Q: A tryptophan, with two methionines nearby, marks the binding site on salarin, a cysteine proteinase inhibitor from Channa argus. The target's sequence is: MEDSDLGNLDEASLDAQWEQWKITYKKKYNSPKEEAERRAIWEESMRRIVAHNKEAALGKHTFTMGMNHLGDLRPEEVCCGGLCVPKDGKRPSHPK

The starting binder is this nanobody: QVQLVESGGGLVQPGGSLRLSCAASGFPISLYNMAWFRQAPGKEREGVSWLFSPFGDTTYVDSVKDRFTISRHNANNTVYLQMNMLKPEDTAIYYCAAESFLGVDRPYGEFDYWGQGTQVTVSS

Predicted structure:
């Protein structure tokens, strides 16, 4: 029986997704310290997205979420004019 | 160039086991959420199990929980569905599906890539 690759590559997978995300959205950071801070925010966003998508799989939502260009932003950096924008950058749409 | 190829289906007796494989090419499965869906004759396609990147969280519908296990092997770019204690109600075509972690919201059940399916028949 072949072993599943369950935990050995999870950090490598997270690193690979971080790098792919940065490339996709052309992210540039001024220092390694800033990058570490932004990575931490991004990881929290990923966890919230996964939690939502698990609920959607069980029928609790009609849509699934992806990680968009706002994933490394703090809430105060997104909430301009007293309005908060979801980290995926879009409001959920209603099914028709 | 992107392809998902399911294999491992077949005919089994009730109580038996099968292991389905989904070999992916054209993308690394570590960057995608992977799922198994199934469609029985005359029924709508339904989700069965999910594996979410990057943390490896899994989810199952109640009807297969504790009997089915989804797993992945990143080095060979393959997702598996271990199906134990099979019942006649599990008879269906099983499909592998993949969706990127990137981008925008999408309606539930709309995946980027789908396999052609593999038949599982559980018959006494």
């Amino acid at each position: 029986m072949e072993d599943s690759d369950l935990g050995n590559l999870d950090e490598a997978s997270l690193d690979a997704q971080w790098e792919q995300w940065k490339i996709t959205y052309k992210k540039k950071y001024n220092s390694p310290k800033e990058e570490a801070e932004r990575r931490a925010i991004w990881e929290e966003s990923m966890r919230r997205i996964v939690a939502h998508n698990k609920e959607a799989a069980l029928g609790k939502h009609t849509f699934t979420m992806g990680m968009n260009h706002l994933g490394d932003l703090r809430p105060e950096e997104v909430c301009c004019g007293g309005l908060c924008v979801p980290k995926d950058g879009k409001r959920p749409s209603h099914p028709k | 160039q992107v392809q998902l190829v399911e294999s491992g289906g077949g005919l089994v007796q009730p109580g038996g086991s099968l292991r389905l494989s989904c070999a992916a090419s054209g993308f690394p499965i570590s960057l995608y959420n992977m799922a198994w869906f199934r469609q029985a004759p005359g029924k709508e396609r339904e989700g069965v199990s999910w594996l979410f990147s990057p943390f490896g969280d899994t989810t199952y519908v109640d009807s297969v929980k504790d009997r089915f296990t989804i797993s992945r092997h990143n080095a060979n770019n393959t997702v598996y569905l271990q199906m134990n204690m099979l019942k006649p109600e599990d008879t269906a075509i099983y499909y592998c599906a993949a969706e990127s972690f990137l981008g925008v919201d999408r309606p539930y059940g709309e995946f980027d890539y789908w396999g052609q399916g593999t038949q599982v028949t559980v018959s006494s």

How do they meet?

A: All structures and outcomes here are computed estimates, with nothing measured. Numbering runs sequentially along each chain, without an antibody scheme. The binder's CDR1 loop lies by the target's Gln17, and CDR2 covers the helix bearing Met46 and Val50. CDR3 reaches that tryptophan, Trp21, and forms backbone hydrogen bonds along the target loop from Thr62 to Met67. Each variant is made from and compared with the template, the best design so far.

Q: What does threonine in place of Leu31 do, together with valine in place of Pro54?

A: The variant scores level with the template, which stays. Thr31 keeps the target's Gln17 and trades Ala16 for Gln20, while Val54 loses the target's Leu14. New hydrogen bonds from the binder's Ser53 to Gln17 may offset that loss.

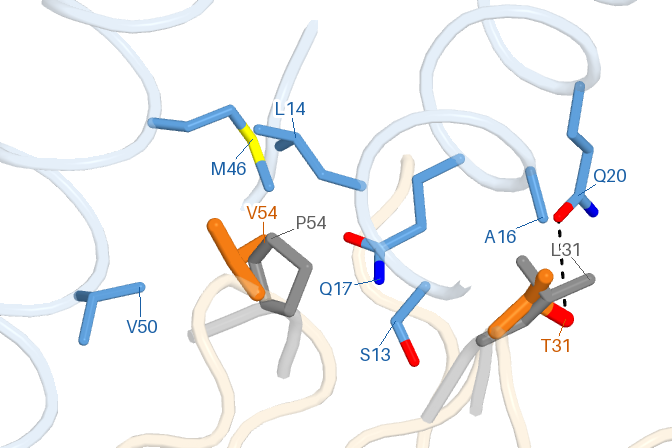
Threonine in place of Leu31 and valine in place of Pro54, with old side chains gray, new ones orange, and target residues including Gln17 and Met46 blue. In every panel, a dashed line is a polar contact in that particular model; some don't hold up in repeat predictions, and the text doesn't count them.

Q: And lysine in place of Arg106, in CDR3?

A: Predicted binding is about the same, so arginine remains. Both residues bond to the target's Thr64 through their backbone, which probably makes the choice between these positive side chains unimportant.

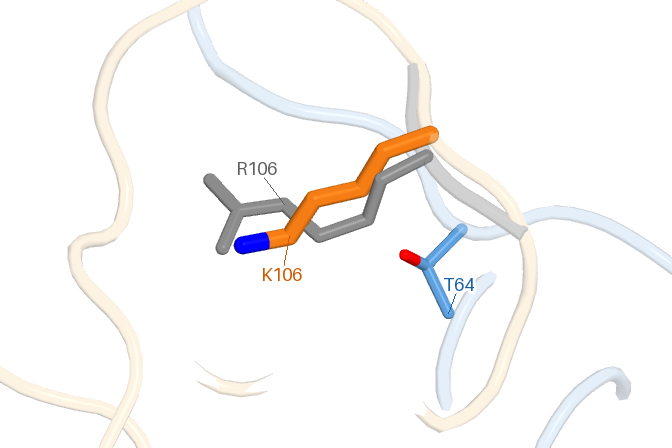
Lysine in place of Arg106, beside the target's Thr64.

Q: What about threonine in place of Gly103 with glycine in place of Tyr108?

A: That pair scores below the template. Thr103 keeps the backbone bond to the target's Met67 and adds one to Gly66. Gly108, however, loses tyrosine's packing on the target's Ala56, Ala57 and Thr62, along with the Thr62 backbone bond. The missing ring is a plausible cause, though neither change is isolated.

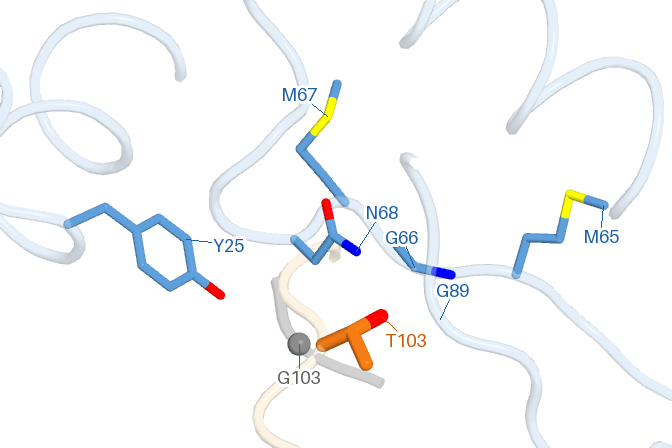
Threonine in place of Gly103, near the target's Gly66 and Met67.

Q: How does methionine in place of Trp50 fare with aspartate in place of Thr59?

A: It is predicted to impair binding severely. In the template, these CDR2 residues rest on the target's Ala57 and Leu58. The variant cannot be placed reliably, so its contacts are unknown, but removing a broad ring and adding a charge may suit that nonpolar patch poorly.

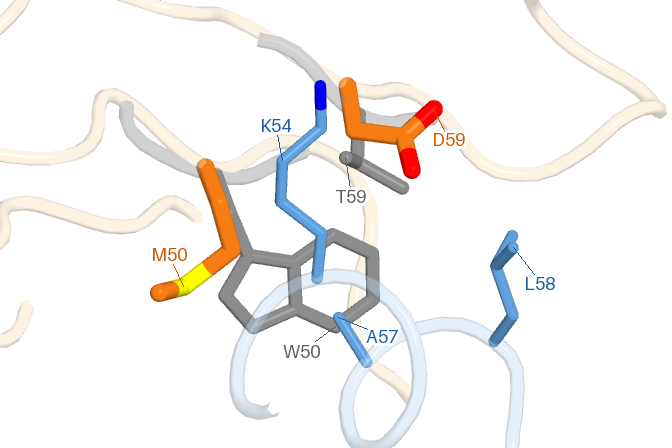
Methionine in place of Trp50 and aspartate in place of Thr59, with the target's Lys54, Ala57 and Leu58.

Q: What happens with arginine in place of Phe101?

A: The variant scores below the template. Phenylalanine lies against the target's Gln17, Trp21, Met46 and Met67. Arginine hydrogen-bonds to Gln17 and keeps the Met67 backbone bond, but packs only against Met46. A charged group seems a poor match for these largely hydrophobic surroundings.

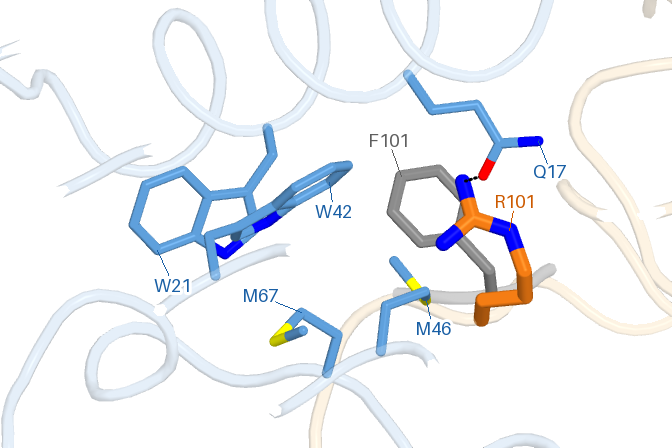
Arginine in place of Phe101, among the target's Gln17, Trp21, Met46 and Met67.

Q: And leucine in place of Phe101?

A: Leucine is predicted to improve binding, and this variant becomes the template. It gives up packing on the target's Trp21 and Met67 but keeps Gln17, Met46 and the backbone bond. The binder's Leu31 and Asp105 gain hydrogen bonds to the target's Gln17 and Gly66, respectively. Perhaps a smaller, still nonpolar side chain lets the loops settle more comfortably.

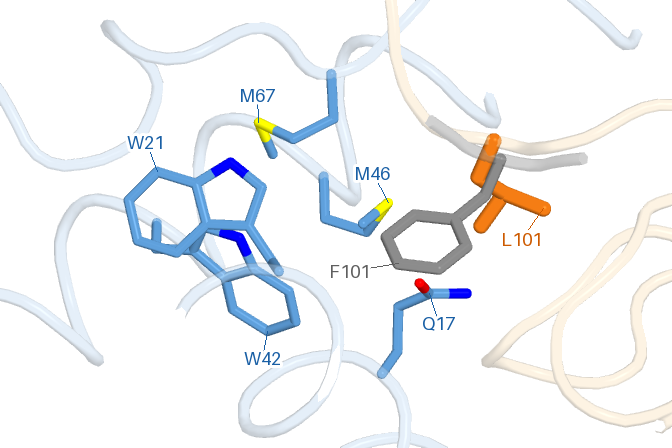
Leucine in place of Phe101, among the target's Gln17, Trp21, Met46 and Met67.

Q: What follows from isoleucine in place of Phe55 and asparagine in place of Leu102?

A: Together they score below the template. Phe55 spans the target's Leu14, Met46, Arg47 and Val50, whereas isoleucine meets only Leu9. Asn102 retains the target's Trp21 but loses Thr24 and Met67. Both changes give up hydrophobic contact, so either could be responsible.

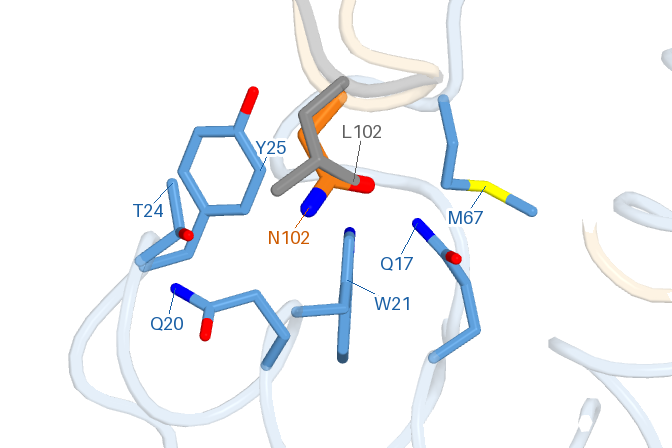
Asparagine in place of Leu102, near the target's Trp21, Thr24 and Met67.

Q: How about asparagine in place of Leu31 with valine in place of Phe55?

A: This variant scores far below the template. Asn31 hydrogen-bonds to the target's Gln17 but leaves Ala16 and Gln20. Val55 only grazes the target, and the binder's Leu101 loses Met46. Valine is probably too short to fill the ring's space, although Asn31 may share the blame.

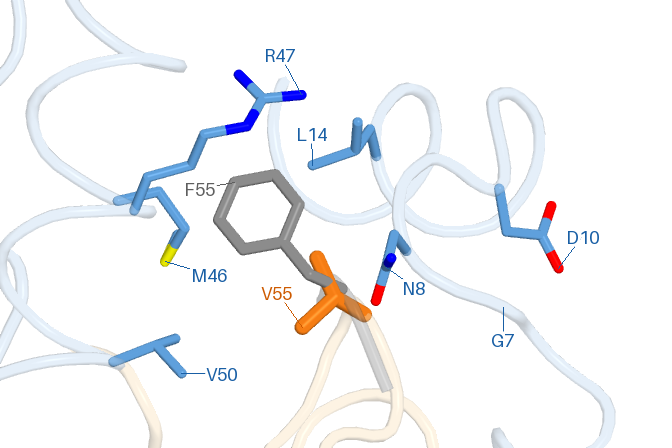
Valine in place of Phe55, with the target's Leu14, Met46, Arg47 and Val50.

Q: What does phenylalanine in place of Tyr108 do?

A: It leaves predicted binding essentially unchanged, and tyrosine stays. Packing on the target's Ala56, Ala57 and Thr62 persists, as does the Thr62 backbone bond, so the hydroxyl appears dispensable.

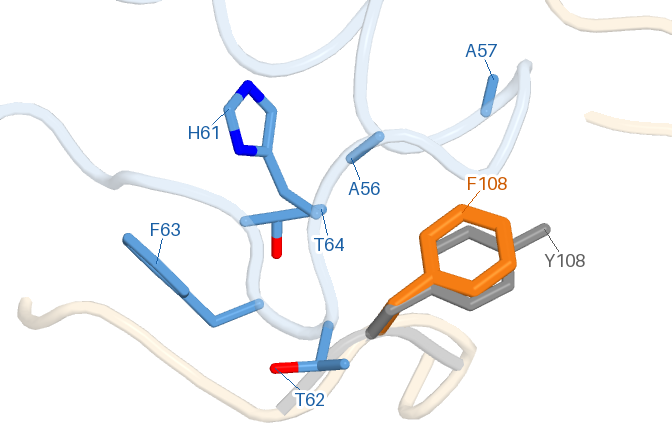
Phenylalanine in place of Tyr108, by the target's Ala56, Ala57 and Thr62.

Q: And leucine in place of Asp105?

A: That is predicted to impair binding. Leucine keeps contact with the target's Met65 but loses Phe63 and the hydrogen bond to Gly66's backbone. Its greater bulk may fit badly here, despite the hydrophobic neighbours.

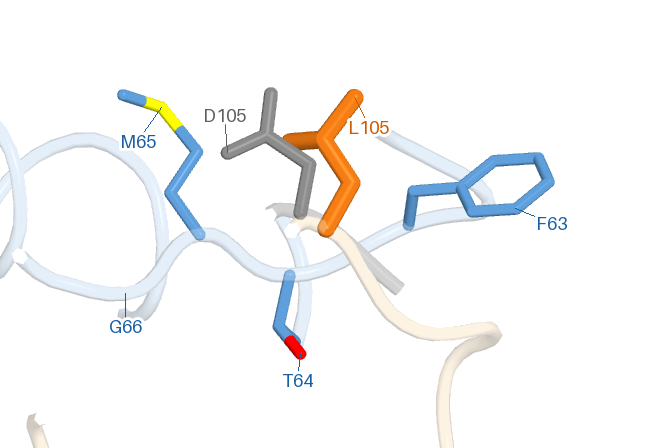
Leucine in place of Asp105, along the target's Phe63 to Gly66.

Q: What comes of isoleucine in place of Gly56 plus leucine in place of Tyr108?

A: The pair scores below the template. Ile56 packs against the target's Asp10, which glycine only brushes. Leu108 keeps the target's Ala56 and the Thr62 backbone bond, but no longer packs on Ala57 or Thr62. A flat ring may cover this surface better, or the added bulk at binder position 56 may be costly.

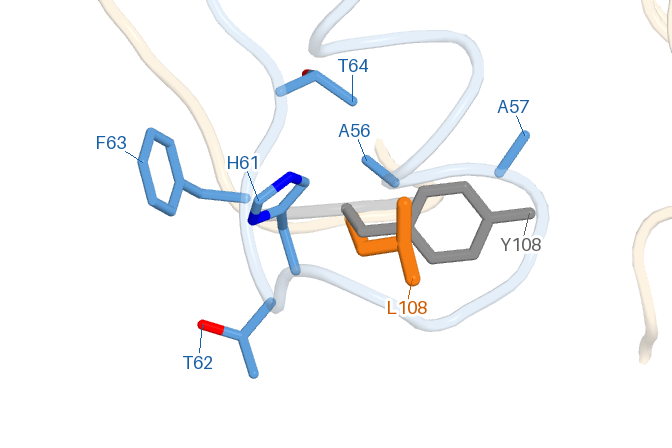
Leucine in place of Tyr108, by the target's Ala56, Ala57 and Thr62.

Q: What about alanine in place of Pro54 with glycine in place of Val104?

A: This variant scores above the template and replaces it, carrying Leu101 along. Ala54 keeps the target's Met46 but leaves Ser13 and Leu14, and binder position 104 makes little contact either way. The backbones of the binder's Ser30 and Ser53 gain bonds to the target's Gln17, while Leu31 loses its own. The binder's Leu101 also loses Met46, and Asp105 its Gly66 bond. Smaller, more flexible residues may let the loops seat better, but neither change can be credited alone.

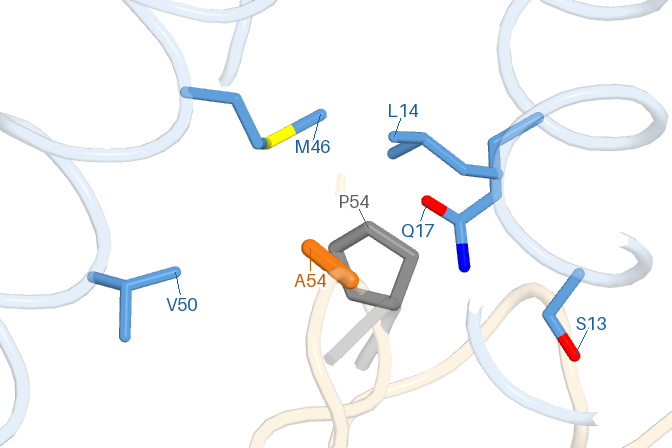
Alanine in place of Pro54, near the target's Leu14, Gln17 and Met46.

Q: How does leucine in place of Gly103 do alongside glutamate in place of Tyr108?

A: The variant scores far below the template. Leu103 keeps the backbone bond to the target's Met67 but loses the one to Tyr25. Glu108 abandons the target's Ala56, Ala57 and Thr62. A carboxylate is probably a poor partner for two alanines, and bulk at binder position 103 may also shift the loop.

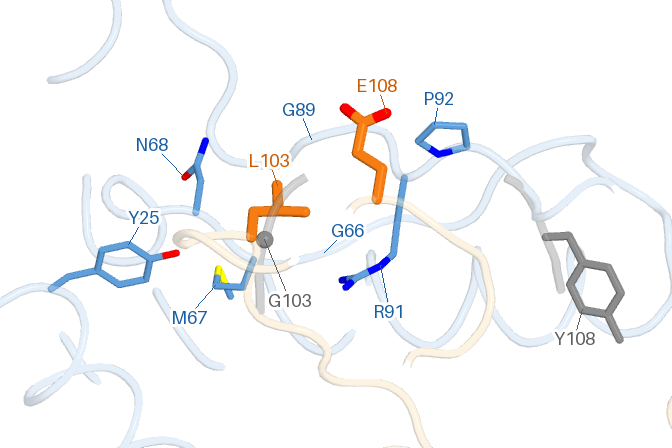
Leucine in place of Gly103 and glutamate in place of Tyr108, with the old binder laid onto the new pose near the target's Tyr25, Met67 and Pro92.

Q: And glycine in place of Ala54 with proline in place of Gly56?

A: These are predicted to impair binding greatly. Gly54 loses the target's Met46, and Pro56 finds no lasting contact. The backbone bonds from the binder's Ser30 and Ser53 to the target's Gln17 disappear, though Ser53 gains a different bond there. Loosening one position while stiffening another may distort the CDR2 turn.

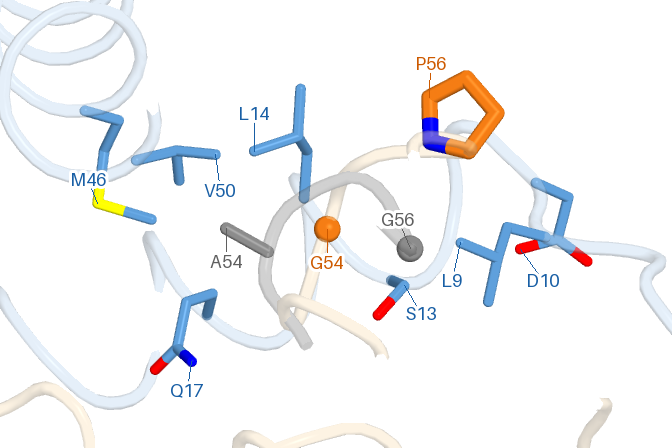
Glycine in place of Ala54 and proline in place of Gly56, with the target's Asp10, Gln17 and Met46.

Q: What happens with proline in place of Asp105?

A: It scores about level with the template, so aspartate stays. Packing on the target's Phe63 fades to light contact with Phe63, Thr64 and Met65. The charge therefore seems unnecessary in this template, which already lacks the Gly66 bond. The contacts do not fully explain why proline is tolerated and leucine is not.

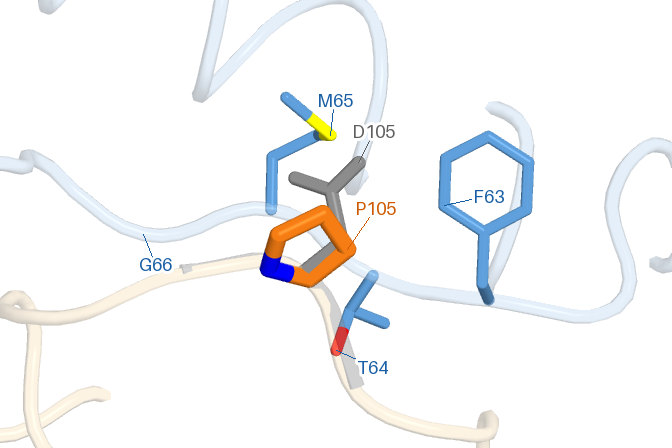
Proline in place of Asp105, along the target's Phe63 to Gly66.

Q: What of glutamate in place of Leu31 and proline in place of Gly104?

A: That variant scores far below the template. No dependable binding arrangement emerges, so the cause is uncertain. Glutamate puts a charge where leucine rests on the target's Ala16, Gln17 and Gln20, and proline may forbid a CDR3 shape that glycine allows.

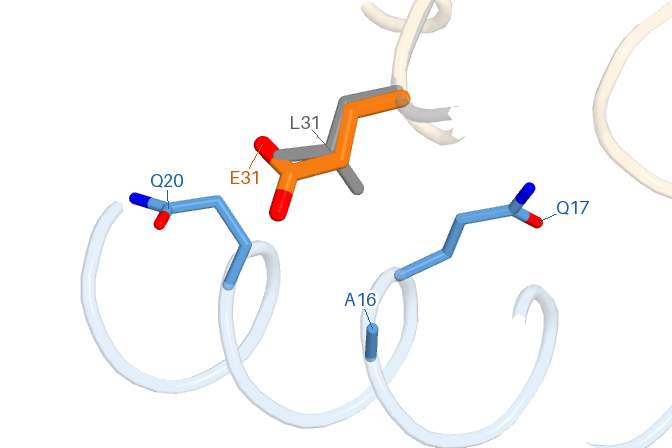
Glutamate in place of Leu31, with the variant laid onto the earlier design's pose by the target's Ala16, Gln17 and Gln20.

Q: How about leucine in place of Phe55 with phenylalanine in place of Pro107?

A: The pair is predicted to impair binding sharply. Leu55 keeps the target's Leu14, Arg47 and Val50 but misses Met46. Phe107, like proline, only skims the target, and the binder's Arg106 loses a bond to Thr64. Shorter reach in CDR2 and lost rigidity in CDR3 could both contribute.

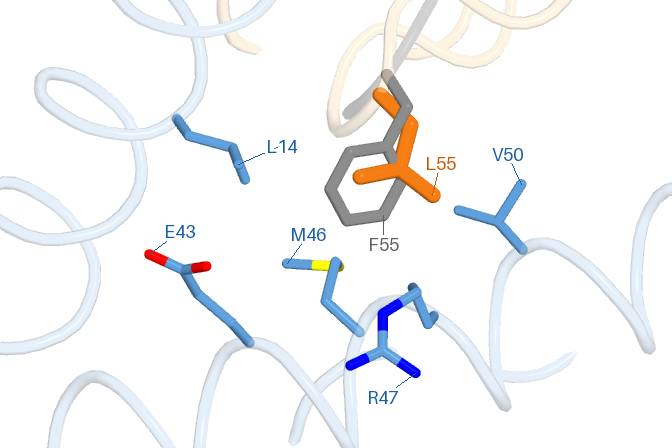
Leucine in place of Phe55, among the target's Leu14, Met46, Arg47 and Val50.

Q: And proline in place of Ala54 with phenylalanine in place of Leu101?

A: Restoring these starting residues scores below the template. Both touch more of the target, Pro54 adding Ser13, Leu14 and Gln17, and Phe101 adding Trp21, Met46 and Met67. Yet the binder's Ser53 loses its backbone bond to Gln17, and Leu31 loses Gln20. More local packing may come at the expense of neighbouring residues' fit.

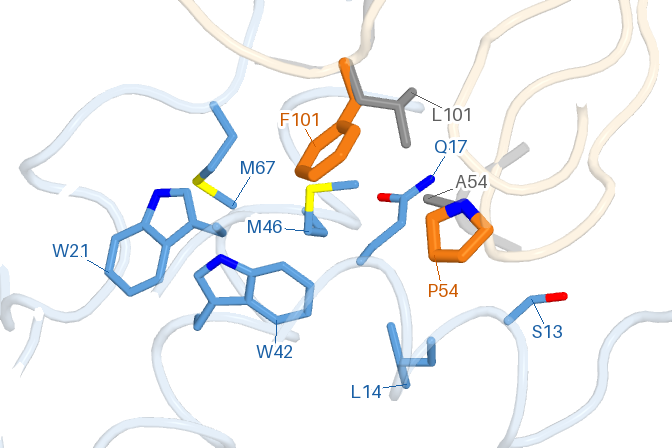
Proline in place of Ala54 and phenylalanine in place of Leu101, with the target's Gln17, Trp21, Met46 and Met67.

Q: Which design is best overall?

A: The one with alanine in place of Pro54, leucine in place of Phe101 and glycine in place of Val104. It scores far above the start, and its interface is predicted with confidence. Its sequence is: QVQLVESGGGLVQPGGSLRLSCAASGFPISLYNMAWFRQAPGKEREGVSWLFSAFGDTTYVDSVKDRFTISRHNANNTVYLQMNMLKPEDTAIYYCAAESLLGGDRPYGEFDYWGQGTQVTVSS

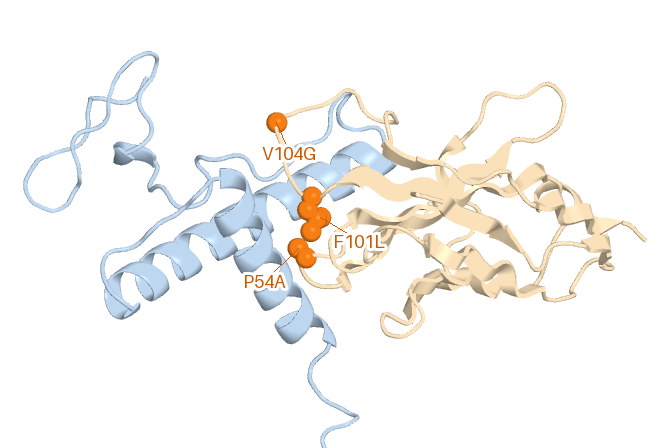
The whole final complex, with the target pale blue, the binder pale orange and the side chains that differ from the start as orange spheres.

Q: So what does this target want from a binder?

A: The predictions favor aromatic rings at two binder positions: phenylalanine at 55, against the target's Leu14, Met46, Arg47 and Val50, and tyrosine or phenylalanine at 108, over its Ala56 and Ala57. They also favor keeping the binder's Leu31, Trp50, Thr59 and Leu102 against the helices. All the losses at these positions come from paired changes, so their individual importance is inferred.

Backbone hydrogen bonds carry much of the remaining modelled interface. The binder's Ser30 and Ser53 hold the target's Gln17, while binder positions 101, 103, 106 and 108 pair with its Met67, Thr64 and Thr62. Around these bonds, the predictions prefer a medium-sized nonpolar leucine at 101, and alanine at 54 combined with glycine at 104.

They argue against arginine at 101 and leucine at 105 and, less directly, against negative charges at 31, 59 or 108 and replacing the binder's Gly56, Gly103 or Pro107. Side chains that let the loops fit together appear to do better than those that simply touch more of the target.